Student: What is the target, and where does the binder sit?

Tutor: It is a putative pterin-4-alpha-carbinolamine dehydratase from Pseudomonadota. The site is mostly helical, taking in one stretch near the N-terminus, the loop after it, and another stretch near the C-terminus. All structures and outcomes here are computed, not measured.

Student: The binder is a nanobody, and I number each chain sequentially.

Target: MIHKLTSEERATQIAALHGWQAATGRDAIQRQFKFADFNEAFGFMTRVAIKAQEMDHHPEWFNVYDKVEITLSTHEANGVTERDIRLAAFIDSITA

Starting design: QVQLVESGGGLVQAGGSLRLSCAASGSISRQNVMGWYRQAPGKQRELVATINIRGDAYYADSVKGRFTISRDNAKNTVYLQMNSLKPEDTAVYYCRHIQFRGPELSTYWGQGTQVTVSS

Folding the sequences together gives this model.
């Protein structure tokens, strides 16, 4: 059974990540990315999409040209879970 | 695998100070948080303070203003300076290391060091 992170887990696990912030008005984490051009942004999204499908856990995201915004939350838990943190950690590992 | 070595516990009078150290060794990821937890007899283990590799610290309300966490990234060592100690601070203090490698989270605990604050 998947559960929302406790306050302690948030204070420790999110703190270990780079650049992720709490989303305003909902239990989610967000990060914004900027790339050199669209090819780099799309390539990044493709790598994330492949991992997301492997994990069966998919982001909410938005892209305009060289910018990507990713929001992570677990619908069935109505909030941030370990699944969101694992995907966020992967995303951090493939970005500068 | 990460190993944690704690030191600095002991017996101290109320109002006194102690400094805990925890050295981490092994396969250390740069995506990590280190910190201190404590457990008094009959109580649940509670978070005291954390610090990430960038130096951003978090403190439990009960220790704010009295305790200071710091780290030396070159030595992978975290310190907890405990000032104005109270009998209520008596507990076993545990070092904790949390890290990510890709999507994988690993958590490690020290063996604990006793801190006893006498009246």
């Amino acid at each position: 059974m998947i559960h929302k992170l406790t306050s302690e887990e948030r204070a420790t696990q999110i703190a270990a990540l780079h650049g992720w912030q709490a989303a305003t008005g909902r239990d989610a984490i967000q990060r914004q990315f900027k790339f050199a051009d669209f090819n780099e942004a799309f390539g990044f999204m493709t790598r994330v999409a492949i991992k997301a499908q492997e994990m069966d856990h998919h982001p909410e995201w938005f892209n305009v040209y060289d910018k990507v915004e990713i929001t992570l939350s677990t619908h069935e838990a109505n909030g941030v879970t370990e699944r969101d943190i694992r995907l966020a950690a992967f995303i951090d590992s493939i970005t500068a | 695998q990460v190993q944690l070595v704690e030191s600095g516990g002991g017996l101290v009078q109320a109002g006194g100070s102690l400094r805990l150290s925890c050295a981490a060794s092994g396969s250390i990821s740069r995506q990590n948080v280190m910190g201190w937890y404590r457990q008094a007899p009959g109580k649940q283990r509670e978070l005291v303070a954390t610090i990430n590799i960038r130096g951003d610290a978090y403190y439990a309300d009960s220790v704010k203003g009295r305790f200071t966490i710091s780290r030396d990234n070159a030595k992978n060592t975290v310190y907890l300076q405990m000032n104005s100690l109270k009998p209520e601070d008596t507990a076993v203090y545990y070092c904790r290391h949390i890290q990510f490698r890709g999507p994988e989270l690993s958590t490690y605990w020290g063996q604990g060091t006793q801190v006893t604050v006498s009246s």

Is the binder's I98V, in CDR3, likely to gain or lose affinity?

Tutor: It is predicted to lose a great deal. I98 rests against the target's T12, and with valine no reliable bound arrangement emerges. The missing methyl group may be needed to reach that threonine.

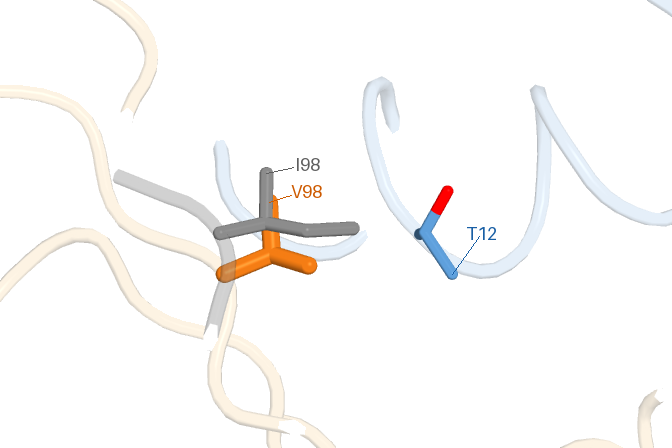
I98V beside the target's T12, with the old side chain gray, the new one orange and target residues blue. The close-ups each come from a single predicted structure, whose polar contacts are dashed; some don't hold up in repeat predictions, and the text doesn't count them.

Student: Is P103L, also in CDR3, a gain-of-affinity mutation?

Tutor: No, predicted affinity falls sharply. The proline lies against the target's R86 and F90, while the leucine design has no dependable placement. A longer, branched side chain may not fit there.

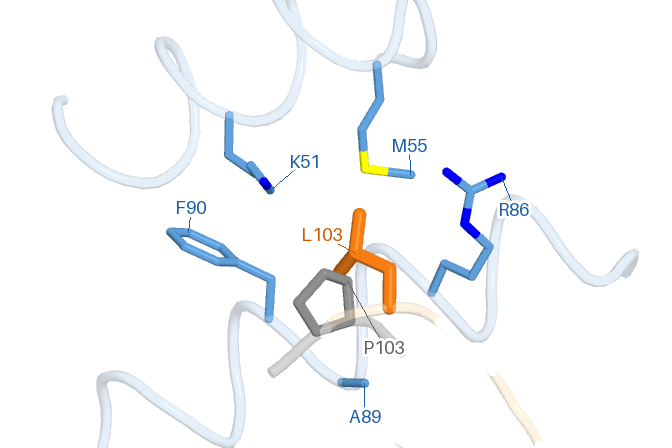
P103L with the target's R86, A89 and F90.

Student: Would you rate P103N as positive, negative or null for affinity?

Tutor: Negative, by prediction, though less severely than leucine. Again the binding geometry is uncertain. Asparagine would put a polar amide where the proline ring meets the target's F90, and it may also be too large.

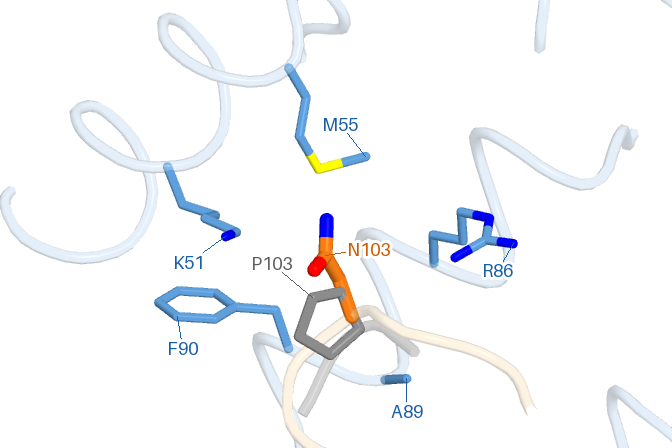
P103N near the target's R86, A89 and F90.

Student: Suppose R96L were present in CDR3. Would the binder be poorer?

Tutor: No, it is expected to be about as good, so the running best stays. R96 forms a salt bridge with the target's E8, whereas leucine only grazes T12. The binder's framework L47 gains contact with T12, so either that compensates or the salt bridge contributes little.

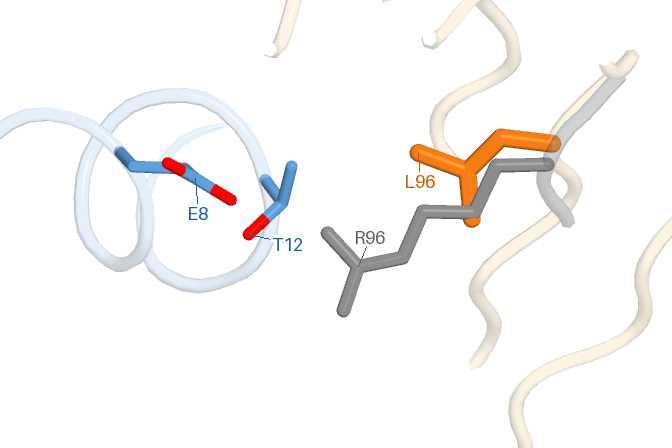
R96L with the target's E8 and T12.

Student: Does E104R, in CDR3, make a better or a worse binder?

Tutor: A much worse one, as modelled. E104 pairs with the target's positively charged R86, and the mutant finds no convincing fit. Replacing that attraction with two like charges is a plausible cause.

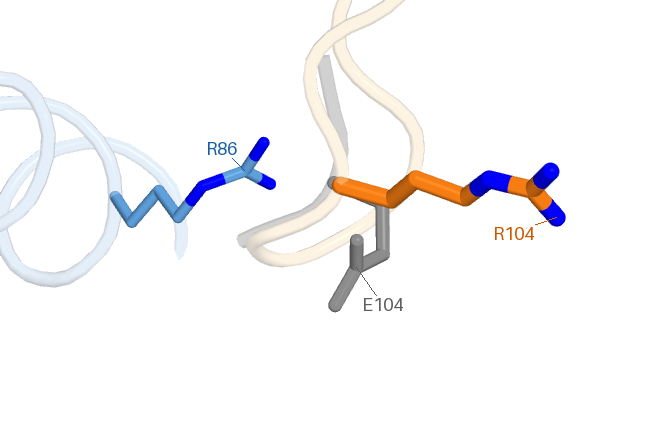
E104R beside the target's R86.

Student: Is it correct that G102L, in the same loop, outperforms the running best?

Tutor: No, it is predicted to underperform badly. G102 just brushes the target's A89, F90 and S93, and with leucine the complex is poorly defined. Light contact need not mean spare room, since glycine lets a backbone approach very closely.

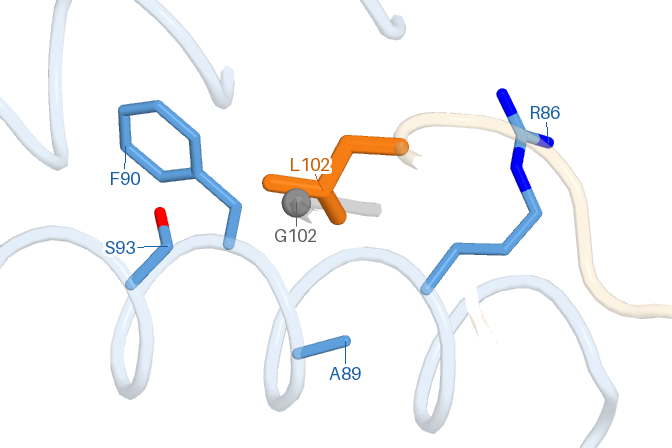
G102L with the target's R86, A89, F90 and S93.

Student: Is G102R likely to gain or lose affinity?

Tutor: It is expected to lose heavily, again without a trustworthy bound structure. Arginine is flexible, but it brings bulk and charge to the spot where glycine skims the target's helix.

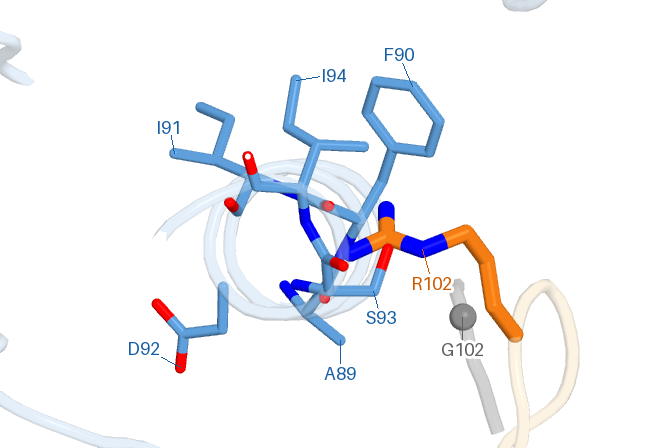
G102R laid onto the earlier design's pose, near the target's A89, F90 and S93.

Student: Does G102S improve affinity?

Tutor: No, the computed loss is large, and the binder has no clear placement. Even a small side chain fails to replace glycine's light touch. That suggests either a very tight gap or a backbone turn that only glycine makes comfortably.

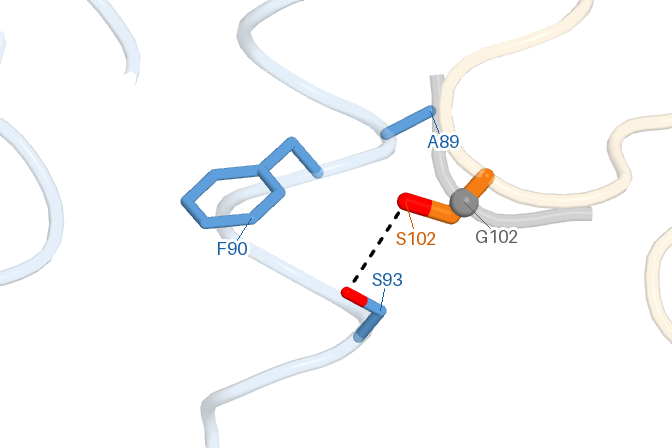
G102S with the target's A89, F90 and S93.

Student: How do you rate L105P, in CDR3?

Tutor: Strongly negative, in the prediction. L105 leans on the target's Q13, and the proline design does not settle reliably. Proline shortens the reach, removes a backbone NH and restricts the loop, and any of these could matter.

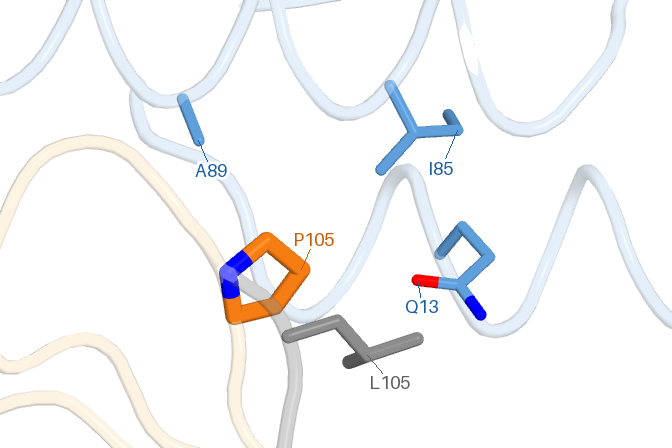
L105P with the target's Q13, I85 and A89.

Student: Suppose L105M were present instead. Would the binder be poorer?

Tutor: No, it is predicted to be better, and it becomes the running best. Methionine keeps the contact with the target's Q13, and the binder's R54 gains packing against H18. The binder's Y37 and R96 lose their packing and salt bridge, respectively, with the target's E8, and I98 loses its packing on T12. A flexible, unbranched side chain may let the binder settle differently, but these contacts do not clearly explain the gain.

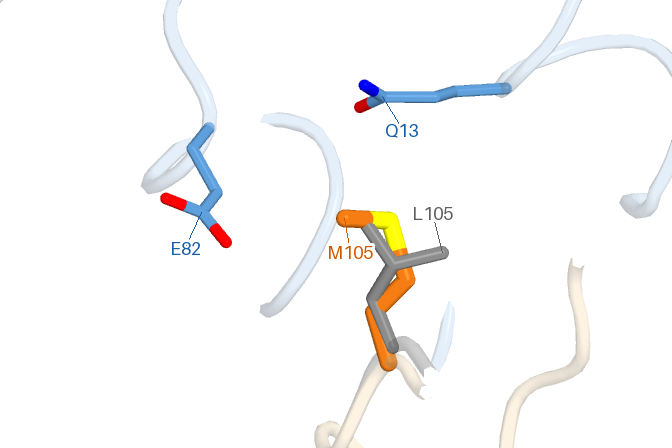
L105M with the target's Q13 and E82.

Student: With L105M carried forward, does R54K in CDR2 make a better or a worse binder?

Tutor: A far worse one, by prediction. R54 lies against the target's H18, and lysine leaves the binding mode unresolved. The charge is unchanged, so arginine's flat guanidinium group, which can stack and donate several hydrogen bonds, is probably what counts.

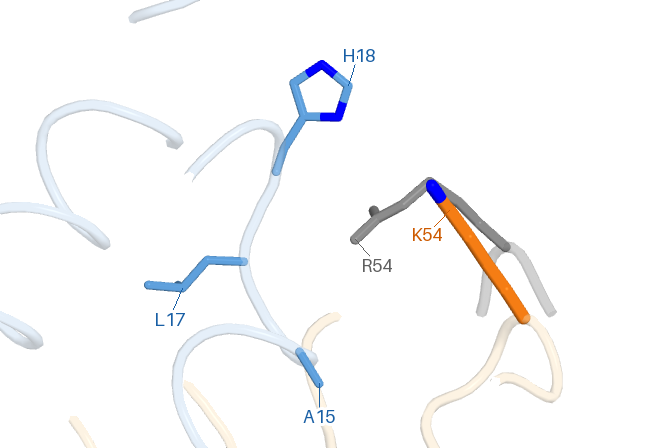
R54K with the target's A15, L17 and H18.

Student: Am I right that P103A outperforms the running best?

Tutor: Yes, it is predicted to bind better, and it becomes the running best. Alanine keeps the backbone hydrogen bond and packing with the target's R86, but gives up F90. The binder's Y58 now meets A11, I98 regains T12, and F100 trades L17 for R86. Since leucine and asparagine fared poorly, albeit before L105M, small size may be what lets this loop seat well.

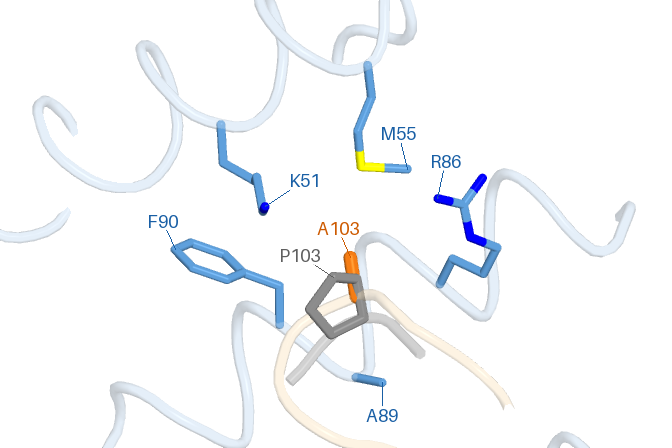
P103A with the target's R86, A89 and F90.

Student: With both L105M and P103A in place, is I98V likely to gain or lose affinity?

Tutor: It is expected to lose, though less than before. Valine only grazes the target's T12, which isoleucine packs against, and the binder's L47 loses T12 too. A new contact between the binder's N52 and the target's A15 apparently does not make up for it.

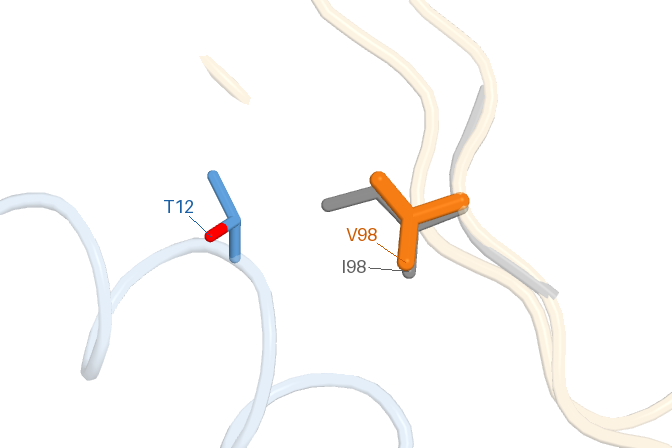
I98V beside the target's T12.

Student: Is Q31I, in CDR1, a gain-of-affinity mutation?

Tutor: No, it lowers predicted affinity. Glutamine rests on the target's A89, whereas isoleucine meets A16, D92 and S93. Meanwhile the binder's L47 loses T12, F100 loses R86 and M105 loses E82. A branched hydrophobic group beside polar residues may shift the binder at the expense of those contacts.

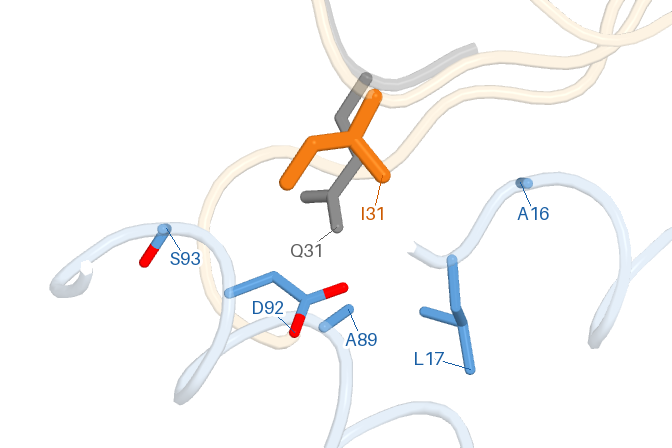
Q31I with the target's A16, A89, D92 and S93.

Student: Is V33A, also in CDR1, positive, negative or null?

Tutor: Very negative, as computed. Valine covers the target's T12 and A16, while alanine touches A15 and A16. The binder's I98 moves from T12 to Q13, and R96 gains a hydrogen bond to T12. That bond seems a poor substitute for nonpolar packing around the threonine.

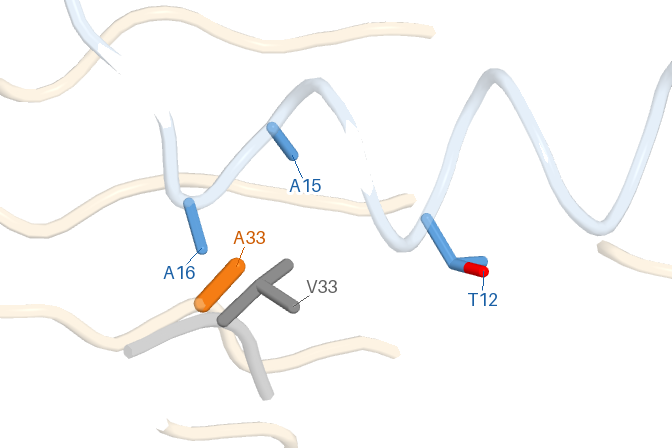
V33A with the target's T12, A15 and A16.

Student: Suppose the design carried I98S. Would it bind more poorly?

Tutor: Yes, that is the prediction. Serine replaces packing on the target's T12 with a hydrogen bond to its backbone. The binder's R96 picks up T12, but L47 loses it and M105 loses E82. As with valine, the shorter side chain probably leaves this space underfilled.

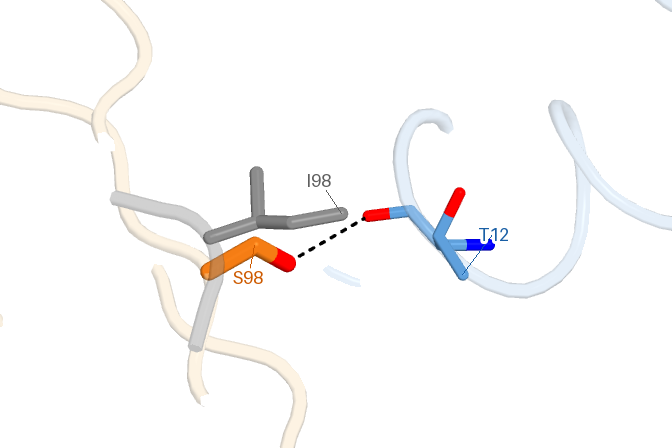
I98S beside the target's T12.

Student: Does M34R, in CDR1, make a better or a worse binder?

Tutor: Neither, as predicted binding stays comparable, and the running best is kept. Neither methionine nor arginine makes steady contact with the target. This position usually points into a nanobody's core, so the result is no assurance that the fold tolerates a charge there.

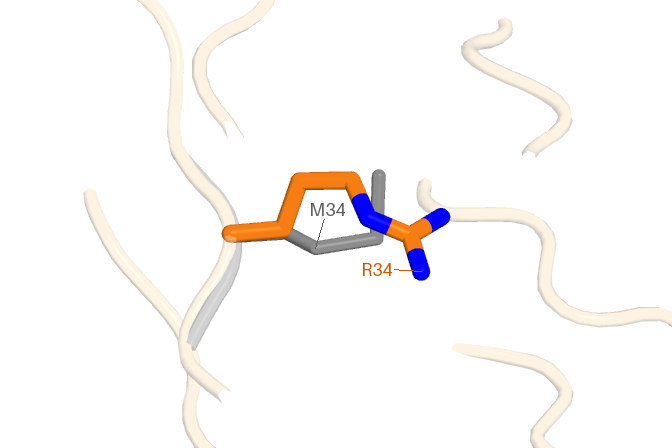
M34R, with no target residue close enough to be drawn.

Student: Is it correct that G102Y outperforms the running best?

Tutor: No, it falls far behind in predicted binding. Glycine skims the target's R86, A89, F90 and S93, whereas tyrosine leaves them and only brushes K51. The ring seems to find no room, consistent with the other replacements here.

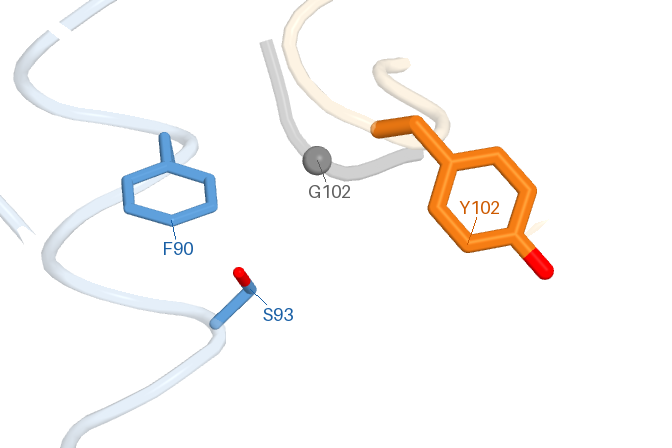
G102Y with the target's F90 and S93.

Student: Is F100L, in CDR3, likely to gain or lose affinity?

Tutor: A large loss is expected. Phenylalanine nestles among the target's A16, I85, R86 and A89, and leucine keeps three of these but swaps R86 for L17. The binder's N52 gains A15, while L47 loses T12. The broad aromatic ring probably fills the space between the two helices better.

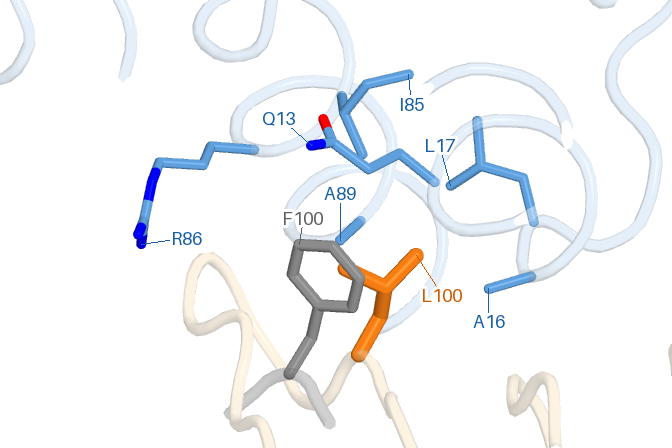
F100L with the target's A16, L17, I85, R86 and A89.

Student: Which design is best overall?

Tutor: The one with P103A and L105M. It is predicted to bind far better than the start, with moderate confidence in its interface.

Final design: QVQLVESGGGLVQAGGSLRLSCAASGSISRQNVMGWYRQAPGKQRELVATINIRGDAYYADSVKGRFTISRDNAKNTVYLQMNSLKPEDTAVYYCRHIQFRGAEMSTYWGQGTQVTVSS

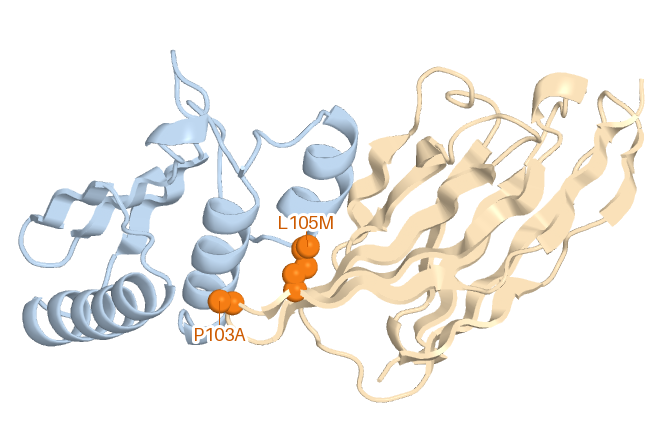
The final complex, with the target pale blue, the binder pale orange and the side chains of P103A and L105M as orange spheres.

Student: What does this target want from a binder?

Tutor: The predictions favor well-fitted nonpolar packing: the binder's V33 and I98 around the target's T12, and an aromatic F100 against A16, I85, R86 and A89. The binder's L47 and Y58 add packing, and T50 and N52 hydrogen-bond to the target's backbone, though none of these four is tested by mutation.

Along the target's C-terminal helix, they favor glycine at binder position 102, a small alanine at 103 and a flexible methionine at 105. At the edges, they prefer glutamine at 31 and arginine at 54, which hydrogen-bonds to the target's H18 and the backbone of L17. The salt bridge from the binder's R96 appears dispensable.

They argue against shrinking 33, 98 or 100, adding any side chain at 102, or using leucine or asparagine at 103. They also disfavor proline at 105 and a positive charge at 104, near the target's R86.